# Side-chain edits at the interface of a nanobody with a TT1751-like protein

The starting design was a nanobody (VHH) that sat with all three CDR loops against one helix of a TT1751-like protein from Agaricales. Nothing was assayed: all structures and effects on binding were computed by a model.

Target sequence: MHNNAKQASTTPADLSTNPPSPTTTMSKSVTNFTGQLVTFTTSVPYAEVITRLETALHKETSSAKWFPAMRAAKSKEDVEKALHDIIGNDDFIYFLQLPMHWVNFFKPGTGSVIVYVIGNPVIAQTMMVEDIRVAFNIPPRILVVGKENGQGTEIHYHLPSAVYAIDDNPALKTAALILDEKLEAFIRKITAESSM

Starting nanobody: QVQLQESGGGLVQAGGSLRLSCAASAALSSIIMIGWYRQAPGKERAAAAAAFSSGRTYAADSVKGRFTISRDNAKNTVYLQMNSLKPEDTAVYYCAAVGVSSLFKYYWGQGTQVTVSS

Modelled complex:
Amino acid sequence: MHNNAKQASTTPADLSTNPPSPTTTMSKSVTNFTGQLVTFTTSVPYAEVITRLETALHKETSSAKWFPAMRAAKSKEDVEKALHDIIGNDDFIYFLQLPMHWVNFFKPGTGSVIVYVIGNPVIAQTMMVEDIRVAFNIPPRILVVGKENGQGTEIHYHLPSAVYAIDDNPALKTAALILDEKLEAFIRKITAESSM
Amino acid sequence: QVQLQESGGGLVQAGGSLRLSCAASAALSSIIMIGWYRQAPGKERAAAAAAFSSGRTYAADSVKGRFTISRDNAKNTVYLQMNSLKPEDTAVYYCAAVGVSSLFKYYWGQGTQVTVSS
Repeated sequence: MHNNAKQASTTPADLSTNPPSPTTTMSKSVTNFTGQLVTFTTSVPYAEVITRLETALHKETSSAKWFPAMRAAKSKEDVEKALHDIIGNDDFIYFLQLPMHWVNFFKPGTGSVIVYVIGNPVIAQTMMVEDIRVAFNIPPRILVVGKENGQGTEIHYHLPSAVYAIDDNPALKTAALILDEKLEAFIRKITAESSM
Repeated sequence: QVQLQESGGGLVQAGGSLRLSCAASAALSSIIMIGWYRQAPGKERAAAAAAFSSGRTYAADSVKGRFTISRDNAKNTVYLQMNSLKPEDTAVYYCAAVGVSSLFKYYWGQGTQVTVSS
């Protein structure tokens, strides 16, 4: 046994004959996967798309109630009730938004830009229990861009099944595919053009 | 509430084919996902194949190219065509569905046995 330490280990019981191995080391790994970017283009003006989106997400009620309800929740039933009280039978709740308008200070004429973070915690937990790494992508991030001269709106998002289910896990993949369906239906609703 | 009734299971030799049916008590337009899960002896239940309201389908890697899922909306029925069957496909096959308006609540059938002899 080697003891290089001149340390004042003064107890006889500290008679380790070998130094312990390091308990942890930093490591890095990289997993490649193919993502899919979905884009919807509509003639509906940016301001109207934002109004529809915030209404459909129940933004006013969600902003007031969601975080306090989650802080108070003590059971899965509490989470489910809180969600239903805010969004009823709808699929998605509002979490937050990231205004990106400041990009125009660097490149004038870029237009209106905002990111919304939306989701459904009941859906989210079904995927997070399969792979916790899903958590960083699981609230879909919805990029909303106003086209130049107010000529409509683009909405972009990463397809959930392409970014959540990168391993072969049938439970995760099928849940992510259900989310694909719900998200597409939601975006179609808020981008729908009026009958002419 | 969706009720699901499976049929079409049975005994088949390796390399053979079977077709499973699942009749739903609700219109398939009210169902966002309907598909087939299987549970082999000593294993957990896992998705084998599923059909989605958009027309997208899923098949697990172990069954890709051999299993095909299809829908008959008029009969509220989904089918699983299983070709090139292997002994490893032996399992109880359950129909499962998730409704359009439910919060990912799964509805399950009673199951049908598929046995593939070598």

Residues were numbered sequentially along each chain, without an antibody scheme. The binder's Ile32 and Met33 (CDR1), Phe52 (CDR2), and Val98 and Phe104 (CDR3) gathered around target Ile178. Further along the helix, target Glu181 formed hydrogen bonds with Ser53 and Ser54 of CDR2 and a salt bridge with Arg56 of the same loop. In the other direction, binder Tyr58 lay across the first turns of the helix.

## Phe52→Pro

The first design put proline in place of Phe52, whose ring rested on target Leu177, Ile178 and Glu181. Predicted affinity was lower, and the starting design remained the parent sequence, the base for further edits. The variant could not be placed reliably on the target. Proline probably covered less hydrophobic surface and may have distorted CDR2.

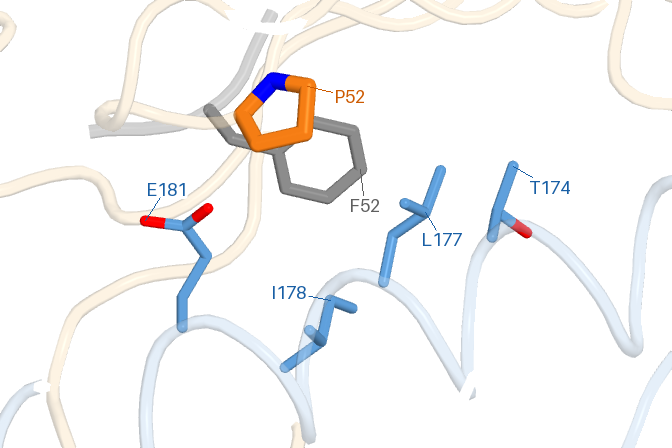
Phe52→Pro beside target Thr174, Leu177, Ile178 and Glu181, with the old side chain gray, the new one orange and target residues blue. Dashes in these pictures mark polar contacts in a single prediction; only those that persist from model to model count as bonds in the text.

## Phe52→Leu + Tyr58→Asp

Phe52 next became leucine, while aspartate replaced Tyr58, which touched target Pro170, Lys173, Thr174 and Leu177. The pair was predicted to impair binding severely and was discarded. No dependable binding geometry emerged. Removing both rings plausibly stripped CDR2 of its main packing surface, although the share of each edit was unknown.

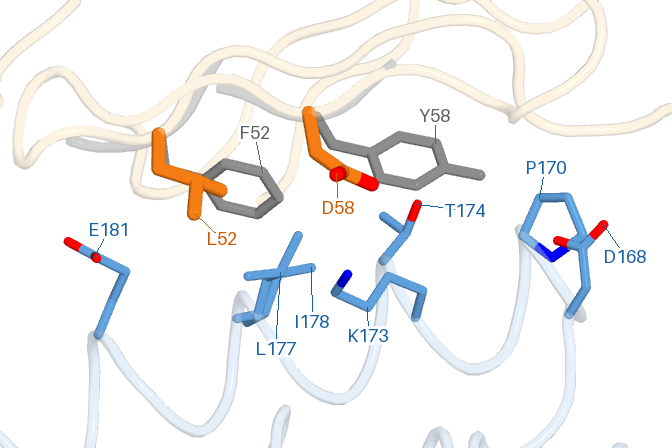
Phe52→Leu + Tyr58→Asp with target Pro170, Lys173, Thr174, Leu177, Ile178 and Glu181.

## Leu103→Trp

In CDR3, Leu103 only grazed target Val122 before it was changed to tryptophan. Predicted affinity was higher, and this design became the parent sequence. The indole reached target Leu83, His84, Ile87, Val122 and Ile123 and formed a hydrogen bond with the backbone of Asp90. It probably supplied a second anchor, away from the central helix. Meanwhile, binder Arg56 exchanged target Glu184 for Asp180 as a salt-bridge partner, and binder Phe104 gained contact with target Leu179.

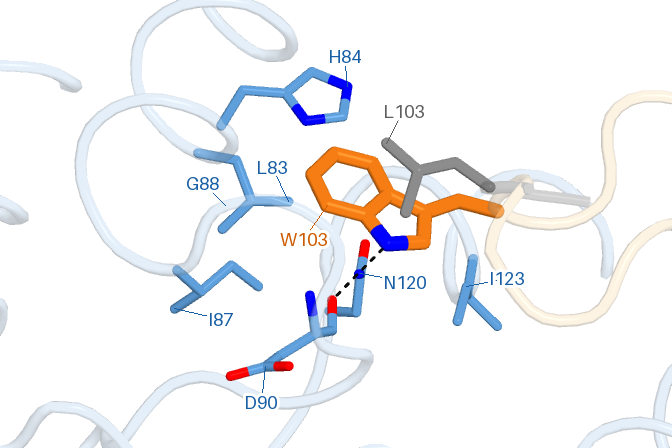
Leu103→Trp among target Leu83, His84, Ile87, Asp90 and Ile123.

## Tyr58→Val + Tyr106→Ile

Valine replaced Tyr58, then lying on target Lys173, Thr174 and Leu177, and isoleucine replaced Tyr106 of CDR3, which brushed target Thr174 and Ile178. These edits were predicted to destabilize the complex greatly, and neither was kept. The model gave no trustworthy arrangement of the chains. Tyr58 had the more substantial contacts, making its loss the likelier cause, but the edits were not separated.

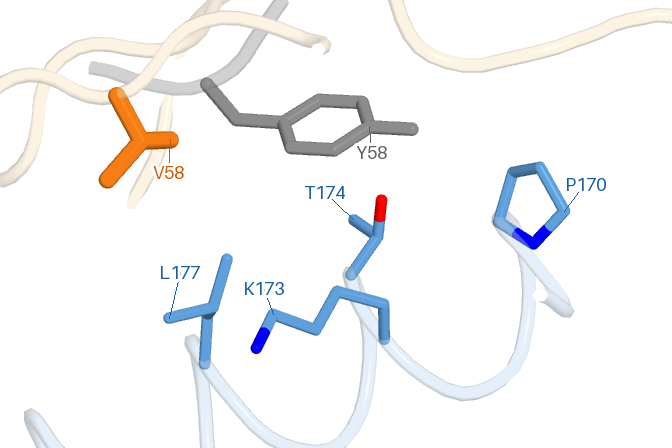
Tyr58→Val facing target Pro170, Lys173, Thr174 and Leu177.

## Ser54→Gly + Arg56→Lys

Ser54, bonded to target Glu181 through both backbone and hydroxyl, became glycine. Arg56, paired with target Asp180 and Glu181, became lysine. Predicted affinity was essentially unchanged, and the parent sequence stood. Gly54 kept the backbone hydrogen bond, and Lys56 kept only the bridge to target Asp180. The lost interactions may have been worth little, as is common where water competes for polar groups.

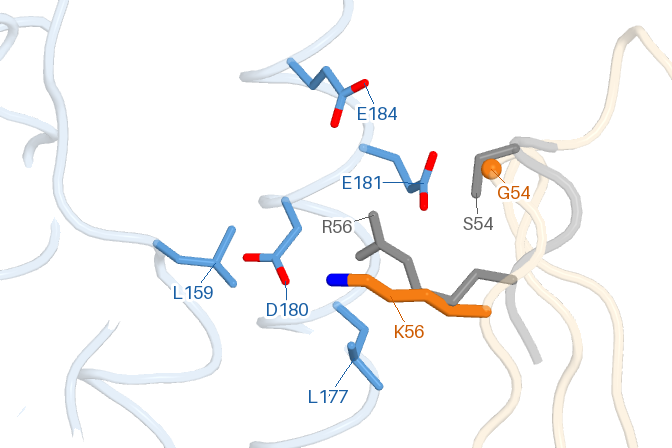
Ser54→Gly + Arg56→Lys near target Leu177, Asp180, Glu181 and Glu184.

## Phe52→Asp + Val98→Ile

Phe52 and Val98, both in contact with target Ile178, became aspartate and isoleucine respectively. The design had much lower predicted affinity and was set aside. Its position on the target was uncertain. A carboxylate would be expected to fit poorly beside target Leu177, Ile178 and the acidic Glu181, though crowding by the larger Ile98 could also have contributed.

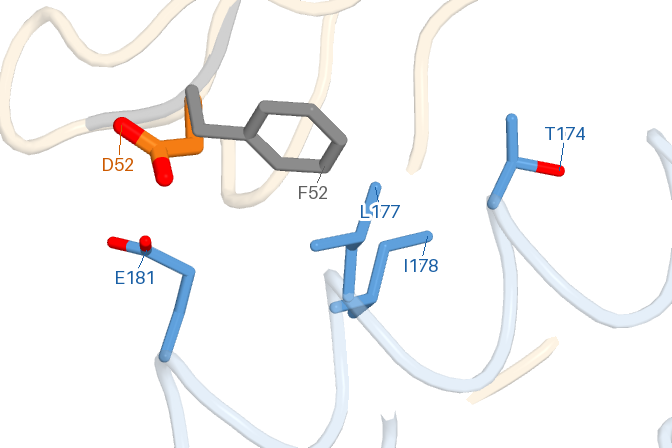
Phe52→Asp, laid onto the earlier design's pose, with target Thr174, Leu177, Ile178 and Glu181.

## Arg56→Ile + Phe104→Asn

Isoleucine replaced the salt-bridging Arg56, and asparagine replaced Phe104, which nestled among target Ile123, Thr126, Ala175, Ile178, Leu179 and Lys182. The combination was predicted to improve binding, and both edits were carried forward. Ile56 made only marginal contact with target Glu181, while Asn104 lay against target Ile123 and Thr126 and formed a hydrogen bond with the latter. That bond may have outweighed the lost packing, and the salt bridges appeared dispensable.

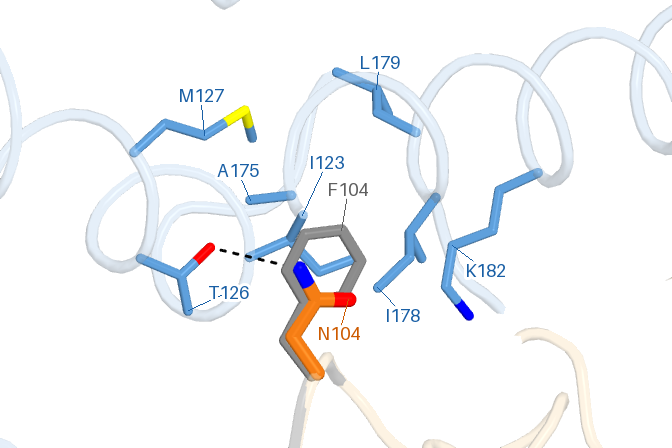
Phe104→Asn among target Ile123, Thr126, Ala175, Ile178, Leu179 and Lys182.

## Trp103→Leu

Trp103, which now touched target Asn120 as well as its earlier partners, was returned to leucine. The reversal was predicted to impair binding, so tryptophan stayed. Leucine reached only target Val122. Hydrogen bonds along CDR3 also shifted: Ser101 and Asn104 gained bonds to target Lys182, and Ser102 to target Asn120, while Val100 lost its bond to target Lys182 and Asn104 its hold on target Thr126. The indole thus seemed to position the loop as well as anchor it.

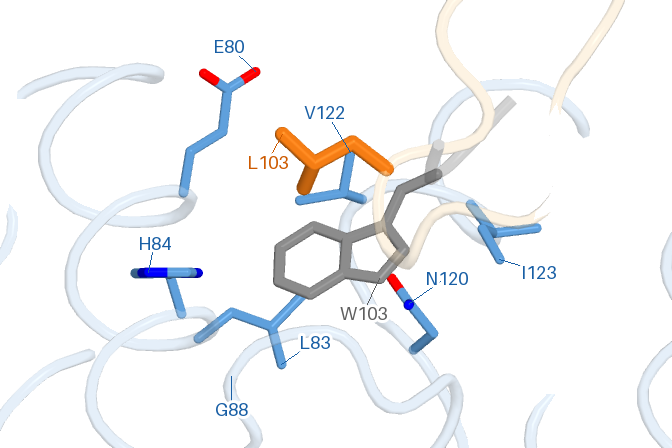
Trp103→Leu with target Leu83, His84, Asn120, Val122 and Ile123.

## Met33→Tyr

Met33 of CDR1, which leaned on target Ile178, was changed to tyrosine. Predicted affinity was far lower, and methionine was retained. The ring touched target Ile178 and Thr174, but binder Tyr58 lost its own contact with that threonine. A rigid ring may have crowded a space suited to a flexible chain, although this modest rearrangement hardly explained so large an effect.

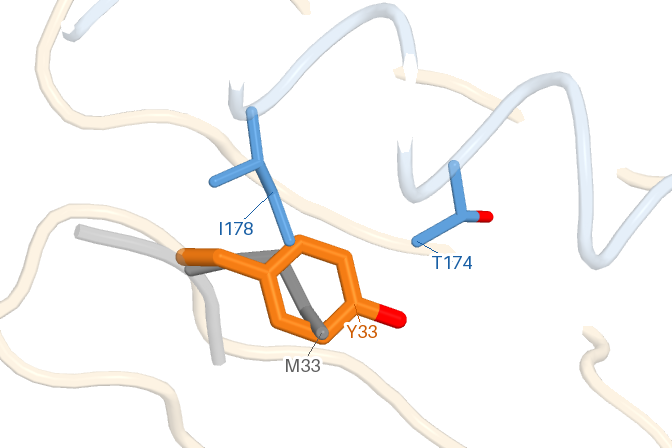
Met33→Tyr next to target Thr174 and Ile178.

## Ile32→Lys + Tyr106→Lys

Lysines replaced Ile32, which sat against target Ile178, Glu181 and Lys182, and Tyr106, at the fringe of target Thr174 and Ile178. The pair was predicted to destabilize the complex strongly and was dropped. No reliable contacts could be assigned. One plausible cost was placing positive charge on hydrophobic surface close to target Lys182.

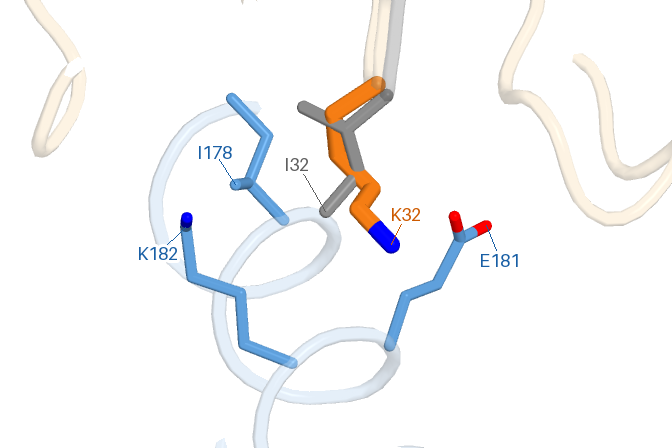
Ile32→Lys beside target Ile178, Glu181 and Lys182.

## Ser101→Thr

Ser101 of CDR3, in glancing contact with target Asn89, became threonine. The edit was predicted to leave binding about the same and was not adopted. Threonine made the same faint contact, so its extra methyl group probably had nothing to pack against.

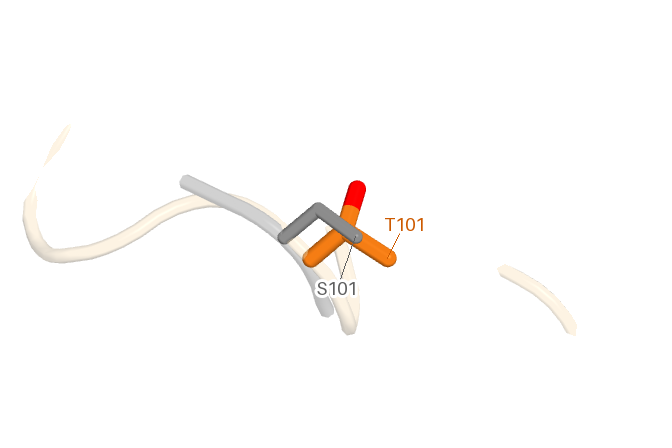
Ser101→Thr, with no target residue near enough to be drawn.

## Ile32→Val + Tyr58→Asp

Ile32, a neighbor of target Ile178, was shortened to valine, and Tyr58, spanning target Pro170 to Leu177, became aspartate. With lower predicted affinity, the design did not replace the parent sequence. Val32 still touched target Glu181 and Lys182 but no longer Ile178. Asp58 formed a salt bridge with target Lys173 while losing Pro170 and Thr174. The new charge pair apparently failed to repay the packing lost across the two sites.

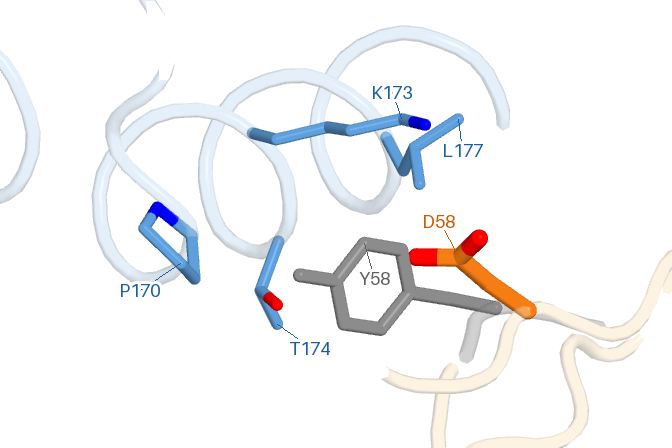
Tyr58→Asp opposite target Pro170, Lys173, Thr174 and Leu177.

## Asn104→Phe

Asn104, the hydrogen-bond partner of target Thr126, was returned to phenylalanine with Ile56 left in place. This was predicted to destabilize the complex, and asparagine was kept. The ring recovered its broad contacts, including target Ala175, Ile178, Leu179 and Lys182, and framework Asp61 of the binder came against target Asp168. This single edit isolated a benefit of Asn104, suggesting that a matched polar group mattered more here than additional packing.

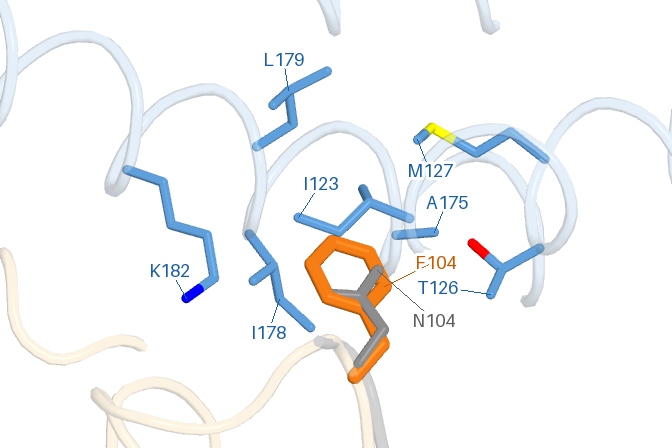
Asn104→Phe with target Ile123, Thr126, Ala175, Ile178, Leu179 and Lys182.

## Ser54→Phe

Phenylalanine replaced Ser54, one of the serines holding target Glu181. Predicted affinity was lower, and the edit was rejected. The ring lay on target Ile178 and Glu181, but both binder positions 53 and 54 lost their hydrogen bonds to the glutamate, and binder Phe52 traded target Glu181 for Thr174. The added bulk probably deprived the carboxylate of its polar partners.

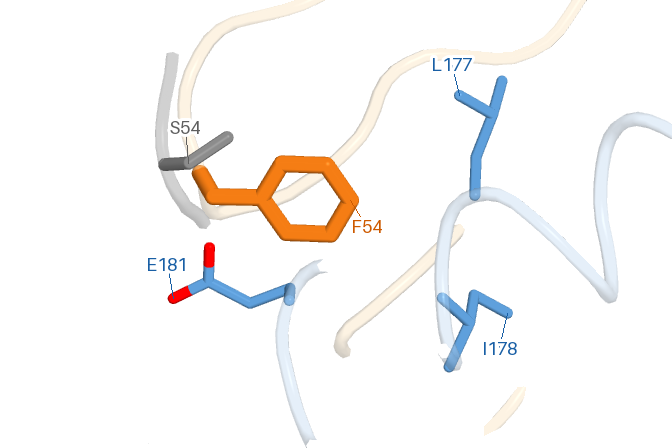
Ser54→Phe near target Leu177, Ile178 and Glu181.

## Phe52→Tyr + Tyr58→Pro

Phe52 and Tyr58, the CDR2 rings that shared target Leu177, became tyrosine and proline respectively. Together the edits were predicted to impair binding markedly, leaving the parent sequence in place. Tyr52 preserved the old packing and added a hydrogen bond to the backbone of target Thr174, whereas Pro58 touched only target Leu177. The contacts pointed toward position 58 as the cause, without excluding a cost at 52.

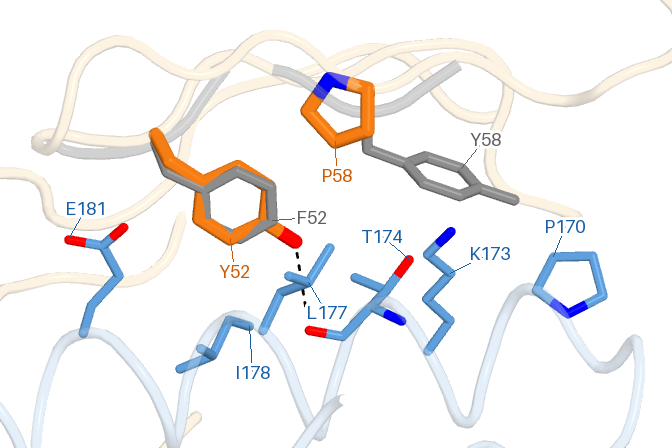
Phe52→Tyr + Tyr58→Pro along target Pro170, Lys173, Thr174, Leu177, Ile178 and Glu181.

## Gly99→Tyr + Tyr106→Leu

In CDR3, Gly99 scarcely reached target Lys182 and Tyr106 skimmed target Thr174 and Ile178. They became tyrosine and leucine respectively. The pair was predicted to stabilize the complex and entered the parent sequence. Neither new residue touched the target consistently, although binder Phe52 gained contact with target Thr174. Direct contacts did not explain the result, which may have reflected a change in the shape or internal support of CDR3.

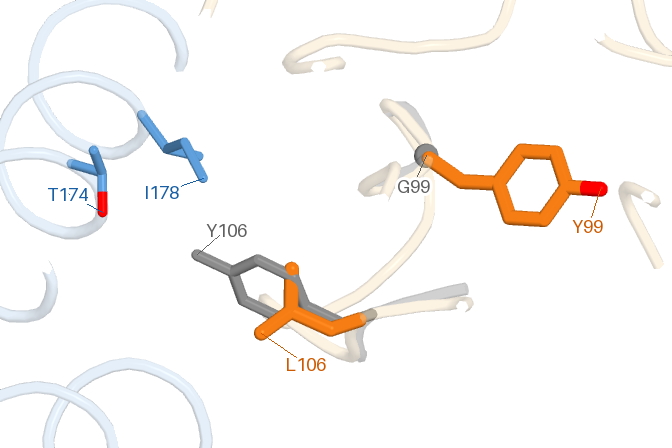
Gly99→Tyr + Tyr106→Leu with target Thr174 and Ile178.

## Ile32→Leu + Asn104→Ser

Leucine replaced Ile32 at target Ile178, Glu181 and Lys182, and serine replaced Asn104, then touching target Ile123, Thr126 and Ile178. Predicted affinity was much lower, and both edits were discarded. Leu32 kept the same partners, but Ser104 made only faint contacts and lacked the bond to target Thr126. Binder Phe52 also lost target Thr174, and binder Ser53 its bond to target Glu181. Serine was probably too short, though the altered branching at 32 may have disturbed CDR2.

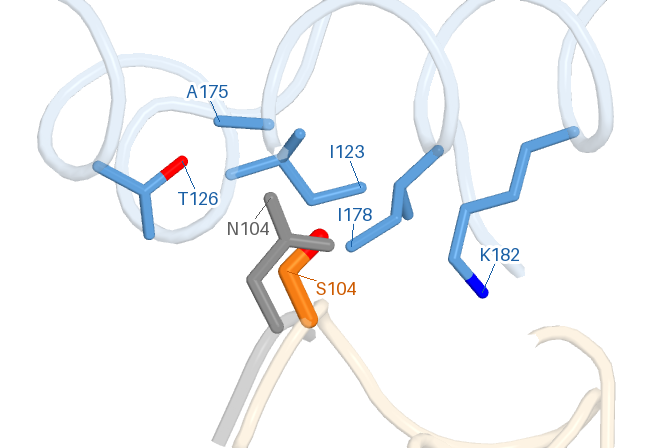
Asn104→Ser among target Ile123, Thr126, Ala175, Ile178 and Lys182.

## Ser54→Leu

Ser54, still hydrogen-bonded to target Glu181, was changed to leucine. The edit was predicted to impair binding severely and was not kept. The model settled on no credible pose. Since glycine had been tolerated in a paired edit and phenylalanine was unfavorable, hydrophobic bulk seemed a likelier problem than the missing hydroxyl.

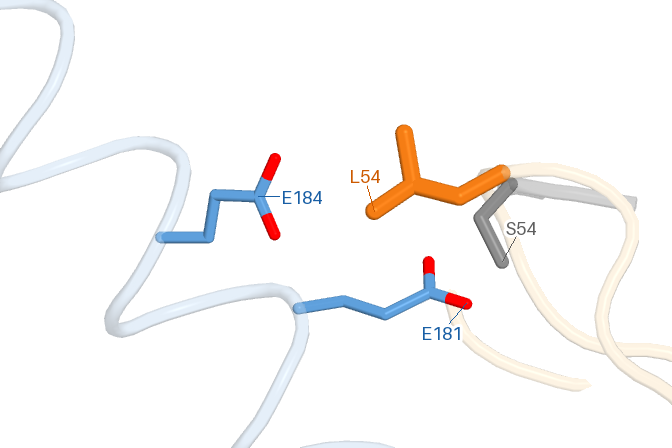
Ser54→Leu, laid onto the earlier design's pose, beside target Glu181 and Glu184.

## Arg56→Ile + Gly99→Tyr + Leu103→Trp + Phe104→Asn + Tyr106→Leu

The best design overall combined these five edits. Its predicted affinity was far higher than that of the starting design, and its interface was modelled with confidence.

Final nanobody: QVQLQESGGGLVQAGGSLRLSCAASAALSSIIMIGWYRQAPGKERAAAAAAFSSGITYAADSVKGRFTISRDNAKNTVYLQMNSLKPEDTAVYYCAAVYVSSWNKLYWGQGTQVTVSS

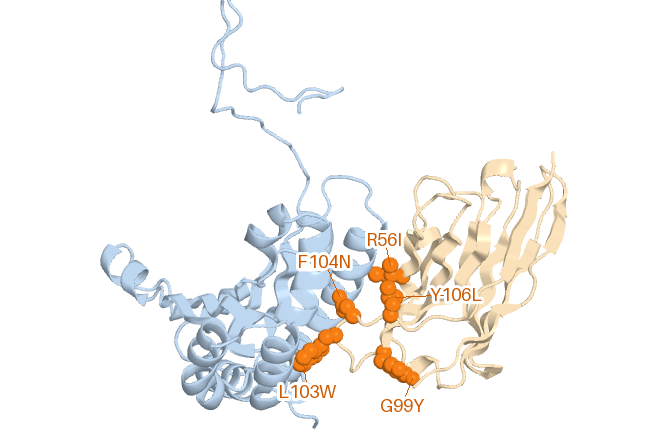
The whole final complex, with the target pale blue, the binder pale orange and side chains that differ from the start as orange spheres.

The predictions favored a binder that enclosed target Ile178 and the adjoining helix with hydrophobic side chains: aliphatic Ile32 and Val98, flexible Met33, and aromatic Phe52 and Tyr58. Beside this core they favored small residues at target Glu181, where binder Ser53 and Ser54 supplied hydrogen bonds. In CDR3, the best-supported preferences were tryptophan at 103, reaching the target patch around Leu83, Ile87 and Val122, and asparagine at 104, bonding to target Thr126. Binder Tyr99 and Leu106 were supported only as a pair, and position 56 did not appear to need a salt bridge.

The predictions disfavored hydrophobic bulk at binder position 54 and tyrosine at 33. They also went against every design that removed the ring at 52 or 58 or altered Ile32, although most of that evidence came from paired edits. Extra contacts alone were a poor guide: against this target, predicted affinity appeared to depend on keeping the helix covered while giving its neighboring polar groups suitable partners.